The binder covered a surface of a manganese-binding protein from Zetaproteobacteria that was formed mainly by helices and their adjoining loops, with nonpolar patches set among charged and amide side chains. The starting design, an 84-residue minibinder, laid its second helix along this surface, with a short first helix beside it and a long acidic tail behind. All structures and effects described here came from computational prediction, and none was confirmed by experiment.

Target sequence: MLRMRNLTRLIPVALLWLCAPSSLWAATISVTLPPLAGLVMMLDDQAEVQCLLPAGADPHHFQMQPRTVERLQQSALLIRASRDDGGWPLPPLLGNTLDLWPDIDHGWVSPDAVRKALPVIANALIRIQPEREQHIRAHLQPALQQVEQIDRAWQQVLKQATTGVIMQHPSWRRLMQEMGVPVLSTLESGHHGHEFGPHQLEQTLATLNQHPGAWLLADTGHSAAALDWLAAHSDVPARRVTLDALGACGEPWSKLMLDNIQLLDGQR

Starting design: GRDLDYERLKGMPPSLRPIVRKLYAAANKVLRRWRRRRRRRRRAAASSAGAADSDSDDDSDFDDDDDDDDDDDDDDDDDDDDDD

This is the structural model for those sequences.
């Protein structure tokens, strides 16, 4: 104060502390499934996100690699779908866990469920990295508008499916129900058991024969053997369609949905 | 992954075509940035690596996709030259 020597000595110490290497570390975010990483990427394109599910793996029958477990243990946030992945054997975690859809399966295929989840995800991202709040908030409304545009695109292309759909693994059931597409049968009735017997298959064939032009809707990464059998034994025309509910890690959710929509619209 | 397919775009209702085009452009920009970060992480891991068993877990974490994207966008991103 009166003597600049004391203030000067305090100033250099404060300046050195302010010039200490500021952390350039982005908090690591772990997600169970690739589409959840895609939702994070719509809110923060600079997010450090990893997916626990290996490419091409079955969500119900995989083992995490030691490196993935190590990075999970160091993550600030784990995002789960909840019913689809809540039974995964996870190590003790240091960070917070966010369960998006405790009461529904395959929430990420539903524009309505995603619309409700995006603000929740955004708040969790801001909590672990408050310095990114303005960026994340600026992206929330554009992300919600993209969900609305995807919702409308699904409504348009699914007008082709008015006869109804038959699925083996029910990955797309929630989308079909949301869009008013009849779900005529699902052969696998749950996440823990995907077994079905010859009686269920014969019953589904009888249903298919009553619905000419129905879709036999497969999901990449799950068996479609029953759907191929139905197509080969059907007395009526059926459309064999394959979609991908998981996509790849780092792919925005909007692109995953558009890739699937484009597959449907490609038929004349 | 899918890129924009002009033949399939022509099959869409006219009201959807500009929306789909804009959505793909925005999503591809995000995906290219994520792929660049993944490449930097892989190089950083390789420069510190001495482990022999690192190759068994690369399928799930790092895609070895085409990384010749030249979208070094002039956004304020943090992909500086830390690979010297």
């Amino acid at each position: 104060m009166l003597r600049m020597r004391n203030l000067t000595r305090l100033i250099p110490v404060a300046l050195l502390w302010l010039c200490a290497p500021s952390s350039l570390w982005a908090a690591t975010i772990s997600v169970t499934l690739p589409p959840l990483a895609g939702l994070v990427m719509m809110l923060d394109d600079q997010a450090e996100v990893q997916c626990l599910l290996p490419a091409g793996a079955d969500p119900h029958h995989f083992q995490m690699q030691p490196r993935t477990v190590e990075r999970l243990q160091q993550s600030a946030l784990l995002i789960r779908a909840s019913r689809d992945d809540g039974g995964w054997p996870l190590p003790p975690l240091l960070g917070n866990t966010l369960d998006l859809w405790p009461d529904i399966d395959h929430g990420w295929v539903s524009p309505d469920a995603v619309r409700k989840a995006l603000p929740v995800i955004a708040n969790a991202l801001i909590r672990i990295q408050p310095e990114r709040e303005q960026h994340i908030r600026a992206h929330l409304q554009p992300a919600l508008q993209q969900v609305e545009q995807i919702d409308r695109a699904w409504q348009q292309v699914l007008k082709q499916a008015t006869t109804g759909v038959i699925m083996q693994h029910p990955s797309w059931r929630r989308l079909m129900q949301e869009m008013g597409v009849p779900v005529l049968s699902t052969l696998e009735s749950g996440h823990h058991g995907h077994e079905f017997g010859p009686h269920q298959l014969e019953q589904t064939l009888a249903t298919l024969n009553q619905h000419p032009g129905a879709w036999l809707l497969a999901d990449t990464g799950h068996s479609a053997a029953a759907l191929d059998w139905l197509a080969a034994h059907s007395d009526v025309p059926a459309r064999r369609v394959t979609l991908d509910a998981l996509g790849a890690c780092g792919e925005p959710w909007s692109k995953l949905m558009l890739d699937n929509i484009q597959l449907l619209d490609g038929q004349r | 992954g899918r890129d924009l397919d002009y033949e399939r775009l022509k099959g869409m209702p006219p009201s959807l075509r500009p929306i789909v085009r804009k959505l793909y452009a925005a999503a591809n920009k995000v995906l290219r940035r994520w792929r660049r970060r993944r490449r930097r992480r892989r190089r950083a891991a390789a420069s510190s690596a001495g482990a022999a068993d690192s190759d068994s877990d690369d399928d799930s974490d790092f895609d070895d996709d085409d990384d010749d994207d030249d979208d070094d966008d002039d956004d304020d991103d943090d992909d500086d030259d830390d690979d010297d």

Each mutant was built on the template, the best design up to that point, and compared with it. All substitutions were made in the binder.

Y24F sharply decreased predicted affinity. Tyr24, in the second helix, had packed against the target's Lys255 and Leu258 and formed hydrogen bonds with Asp259 and the backbone of Leu258 and Asp259. The mutant could not be placed on the target with confidence. Because phenylalanine lacks only the hydroxyl, those hydrogen bonds probably anchored the helix.

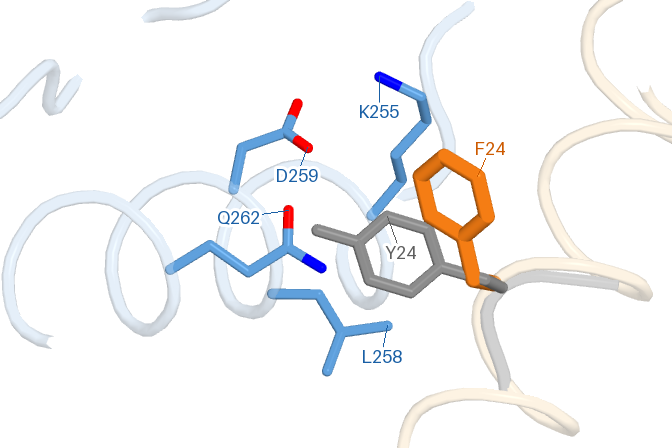
Y24F beside target Lys255, Leu258, Asp259 and Gln262, with the old side chain in gray, the new one in orange and target residues in blue. These views use one predicted model apiece and draw its polar contacts as dashes; the text goes by what most predictions agree on, which may be fewer bonds.

S54I left predicted affinity essentially unchanged. Neither serine nor isoleucine at this tail position made lasting contact with the target, and the starting design remained the template.

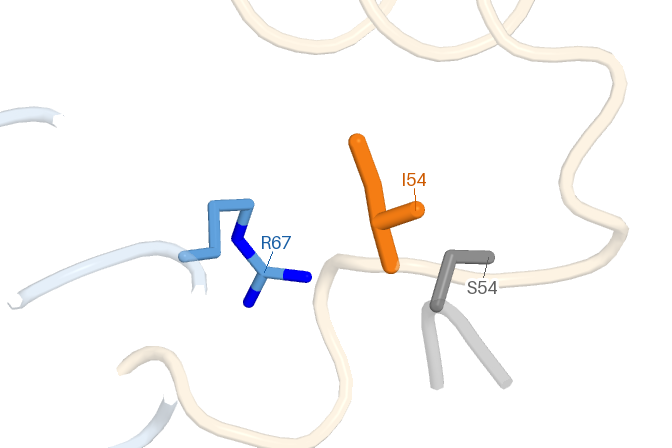
S54I, shown with target Arg67.

With L23P, predicted affinity decreased steeply. Leu23 had rested on the target's Gln146, Gln149 and Leu258, and no reliable binding mode emerged without it. Proline offers less nonpolar surface and cannot donate a helical backbone hydrogen bond, so it may have disrupted both the packing and the second helix itself.

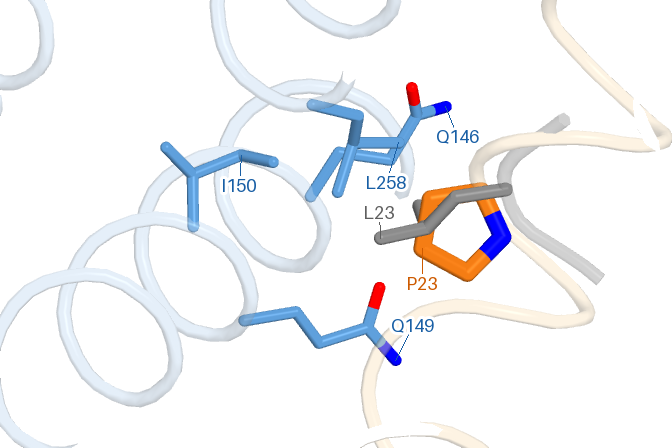
L23P beside target Gln146, Gln149, Ile150 and Leu258.

A27V also caused a large decrease in predicted affinity. The methyl group of Ala27, in the second helix, had fitted against the target's Pro252 and Lys255, whereas the mutant's position on the target was uncertain. The branched valine was probably too bulky for so close an approach.

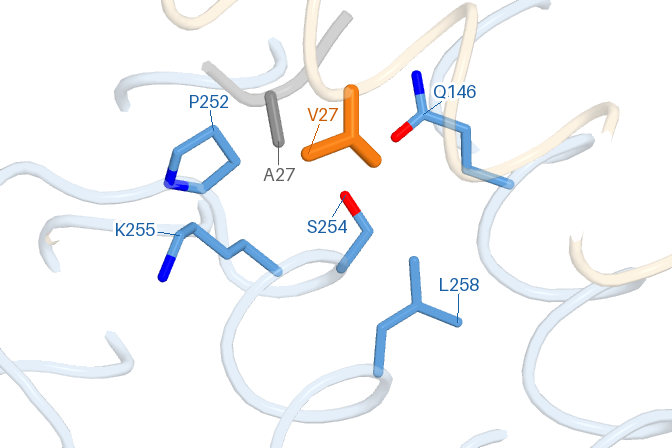
A27V beside target Gln146, Pro252, Ser254, Lys255 and Leu258.

G11R increased predicted affinity. Gly11, in the first helix, had only grazed the target's Asp265, but arginine packed against that residue and formed a salt bridge with it. A long, positive side chain reaching a nearby carboxylate plausibly accounted for the gain, and this mutant became the template.

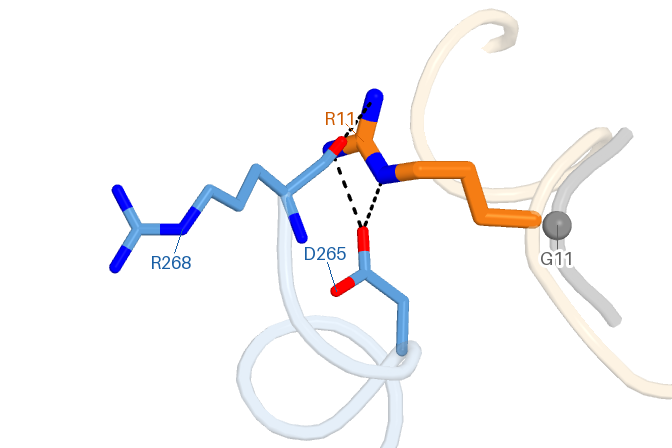
G11R beside target Asp265 and Arg268.

Predicted affinity decreased when L4A, V30A and D55A were combined. Val30, in the second helix, had packed against the target's Met41, Asp45 and Pro252, which alanine scarcely reached. The loop residues Leu4 and Asp55 had made only marginal contacts, with target Gln262 and Arg67 respectively, and both were lost, as were backbone hydrogen bonds near the binder's N-terminus. Reduced packing at position 30 was a likely contributor, although it was not tested alone.

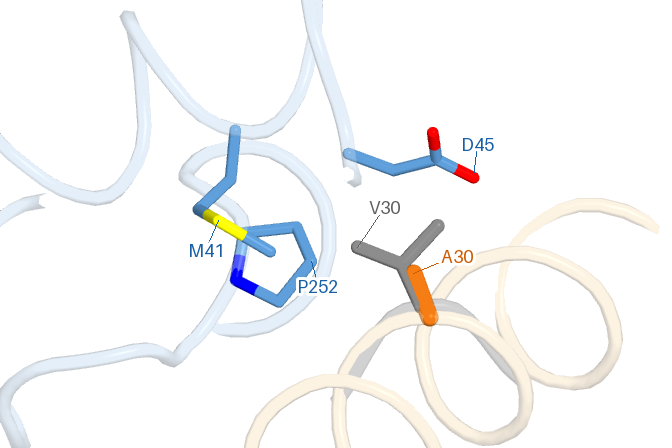
V30A beside target Met41, Asp45 and Pro252.

The mutant carrying R8K, Y24V and R41K showed a large decrease in predicted affinity. In the first helix, Arg8 had packed on the target's Gln262, Leu263 and Asp265 and formed a salt bridge with Asp265, whereas lysine made only a backbone hydrogen bond to Gln262. Val24 lost the tyrosine's hydrogen bonds and just brushed Leu258, and the binder shifted on the target. Position 41 stayed at the fringe of target Glu48. The result agreed with a need for Tyr24, though the change at position 8 may have added to the loss.

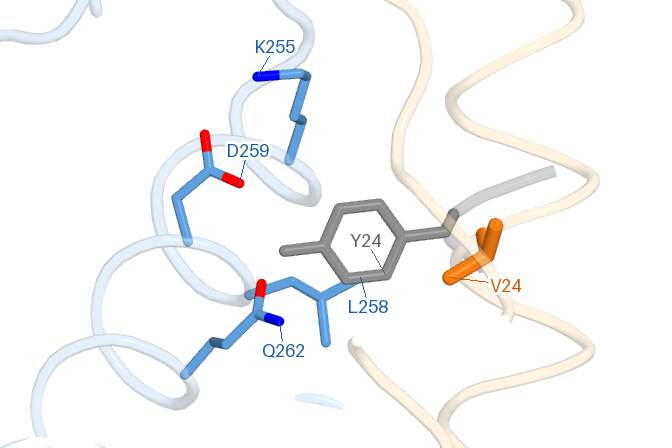
Y24V beside target Lys255, Leu258, Asp259 and Gln262.

A27L decreased predicted affinity sharply. Leucine still packed on the target's Pro252 and Lys255, but the binder moved, and Tyr24 lost its hydrogen bond to the backbone of target Leu258. Binder residues Asp5 and Arg8 also lost contacts. Together with A27V, this suggested that a larger side chain here pushed the helix out of its seat.

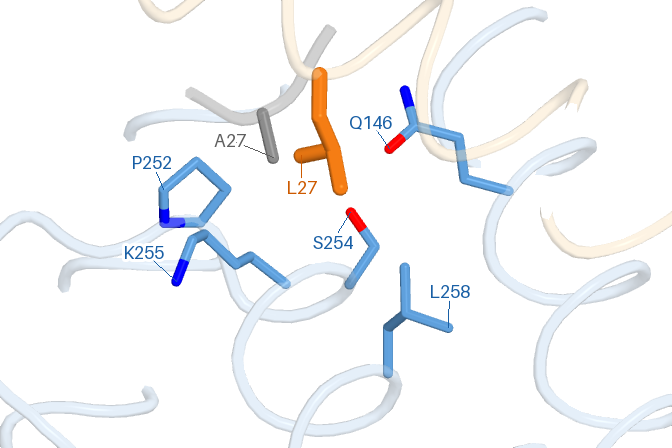
A27L beside target Gln146, Pro252, Ser254, Lys255 and Leu258.

L4I had no appreciable effect on predicted affinity. Both isomers made only glancing contact with the target's Gln262, and the G11R template was retained.

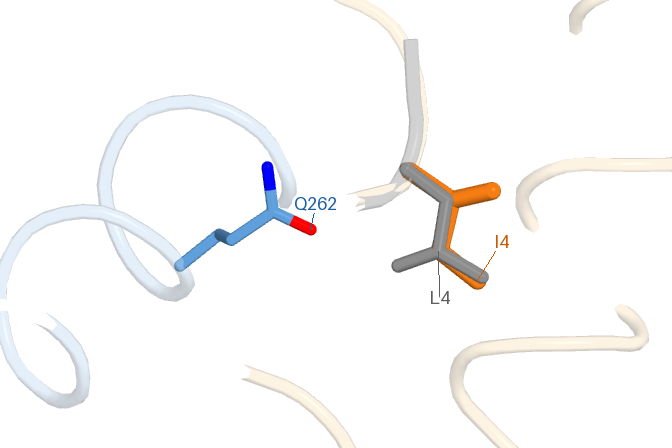
L4I beside target Gln262.

A steep decrease in predicted affinity followed the combination of L4E, Y24F and D55N. Phe24 packed on the target's Lys255, Leu258 and Gln262 but formed none of the tyrosine's hydrogen bonds. Positions 4 and 55 lost their faint contacts, and a new salt bridge between binder Arg8 and target Asp259 did not compensate. Given the effect of Y24F alone, the missing hydroxyl was the most likely cause.

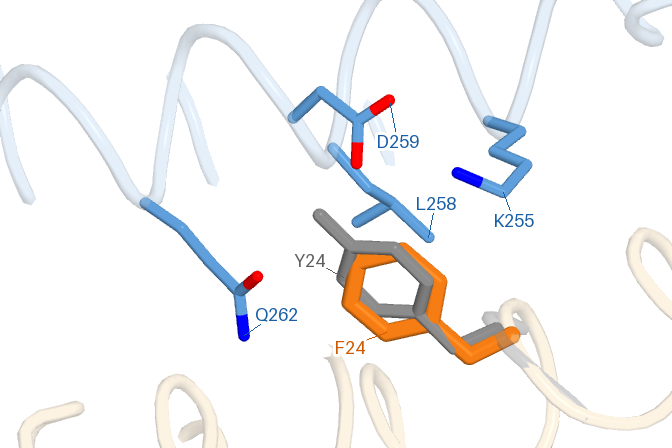
Y24F beside target Lys255, Leu258, Asp259 and Gln262.

W34S decreased predicted affinity. Farther along the second helix, Trp34 had lain against the target's Met41, Cys249 and Gly250, while serine only skimmed Met41 and Asp45. Neighboring contacts rearranged, but the small polar side chain apparently could not replace the broad indole surface on this largely nonpolar patch.

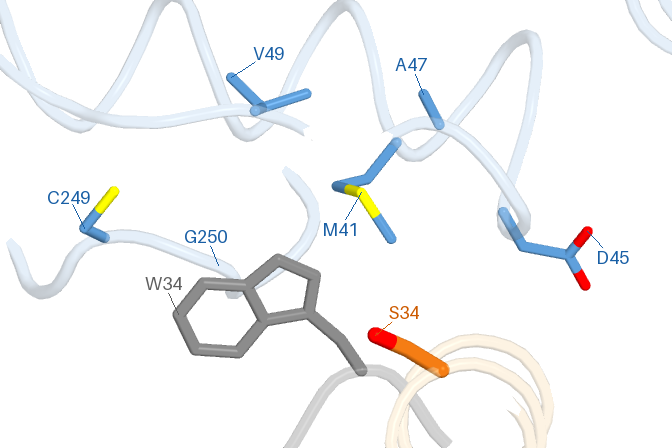
W34S beside target Met41, Asp45, Ala47, Val49, Cys249 and Gly250.

Together, L4Y, L31H and R37M decreased predicted affinity. Leu31, in the second helix, had packed on the target's Gly250, Glu251 and Lys255, of which histidine retained only Glu251. Met37 still lay against target Gln46 but lacked the arginine's hydrogen bond to the Asp45 backbone, and Tyr4 remained peripheral. Poorer packing by the more polar histidine was one possible explanation, but the substitutions were not separated.

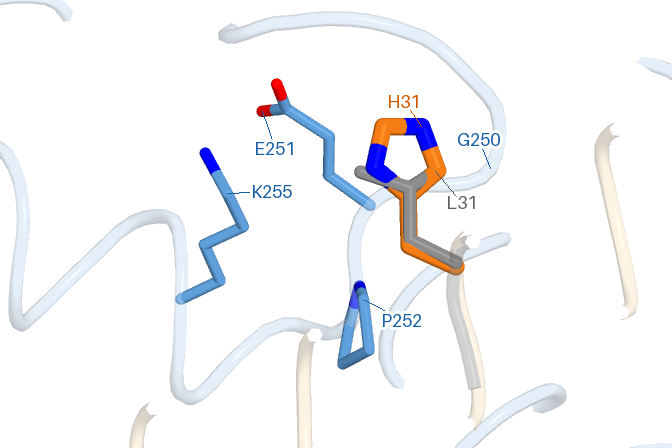
L31H beside target Gly250, Glu251, Pro252 and Lys255.

For R8H, M12V and Y24F in combination, the decrease in predicted affinity was large. The substitutions replaced Arg8, which had paired with target Asp265; Met12, a loop residue packed on target Ile261, Gln262 and Asp265; and the hydrogen-bonding Tyr24. No dependable arrangement of the complex was found. Since Y24F had done the same by itself, little could be inferred about the other two positions.

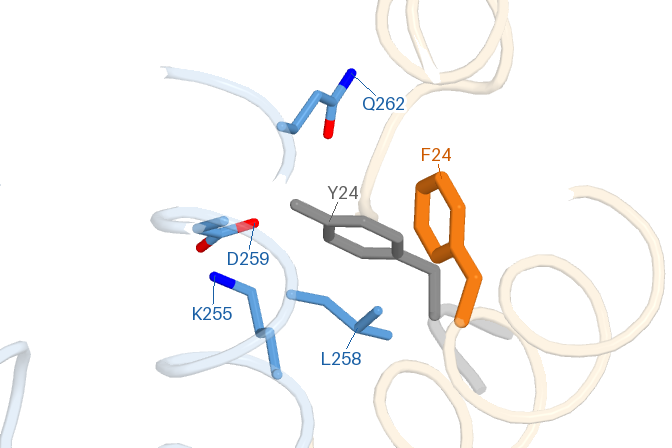
Y24F beside target Lys255, Leu258, Asp259 and Gln262.

Predicted affinity stayed about level with D55R. Asp55 had made slight contact with the target's Arg67, and arginine made no stable contact. Tolerance of a charge reversal suggested that this tail position contributed little, and the template was kept.

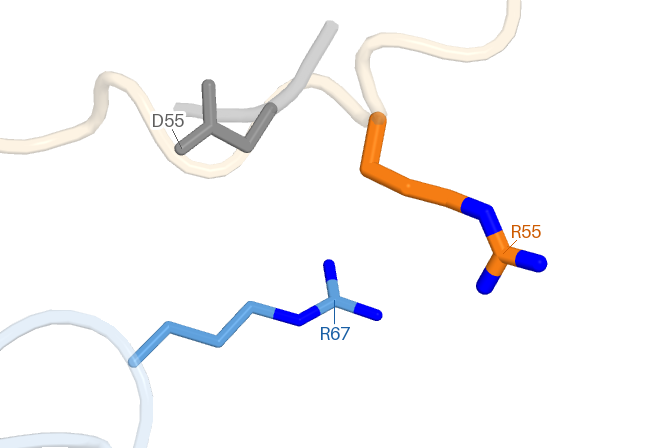
D55R with target Arg67, the old binder superimposed on the new pose.

The combination of L4I, A26T and R37A increased predicted affinity. Ile4 remained at the edge of target Gln262, and Thr26, in the second helix, lightly touched target Gln146, where alanine had made no consistent contact. Ala37 still packed on target Gln46 but gave up the hydrogen bond to the Asp45 backbone. Elsewhere, binder residues Tyr24, Leu31 and Arg33 gained packing on Gln262, Pro252 and Asp45, respectively, while Tyr24, Val30 and Leu31 lost packing on Lys255, Asp45 and Gly250. These exchanges did not clearly explain the gain. L4I alone had been neutral, which pointed toward A26T, R37A or their combination. All three were carried forward.

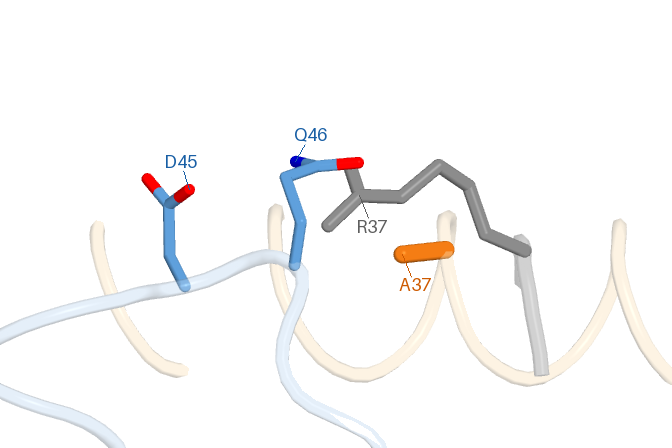
R37A with target Asp45 and Gln46, the old binder superimposed on the new pose.

This mutant was the best design overall, with a confidently modelled interface and higher predicted affinity than the starting design. It carried L4I, G11R, A26T and R37A.

Final design: GRDIDYERLKRMPPSLRPIVRKLYATANKVLRRWRRARRRRRRAAASSAGAADSDSDDDSDFDDDDDDDDDDDDDDDDDDDDDD

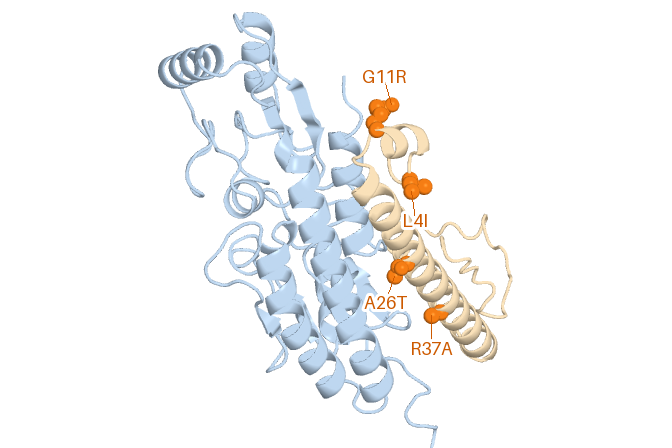
The whole final complex, with the target in pale blue, the binder in pale orange and side chains that differ from the start as orange spheres.

Overall, the predictions favored a binder with a closely seated second helix. It needed tyrosine at position 24, whose hydroxyl could hydrogen-bond around target Leu258, Asp259 and Gln262, and a side chain as small as alanine at position 27, against Lys255. Leu23 near target Leu258 and the large aromatic Trp34 near Met41 supplied packing, and results from combined substitutions also favored keeping nonpolar Val30 and Leu31. Arginine was preferred to glycine at position 11, near target Asp265, although in the final model it packed on Gly266 without the earlier salt bridge. Arg8 and Met12 lined the same region but were never tested alone, and Thr26 and Ala37 were supported only in combination. Conservative change at position 4 and substitutions at tail positions 54 and 55 made little difference. The predictions argued against removing the Tyr24 hydroxyl, enlarging position 27, placing proline at position 23 or trimming Trp34 to a small polar residue.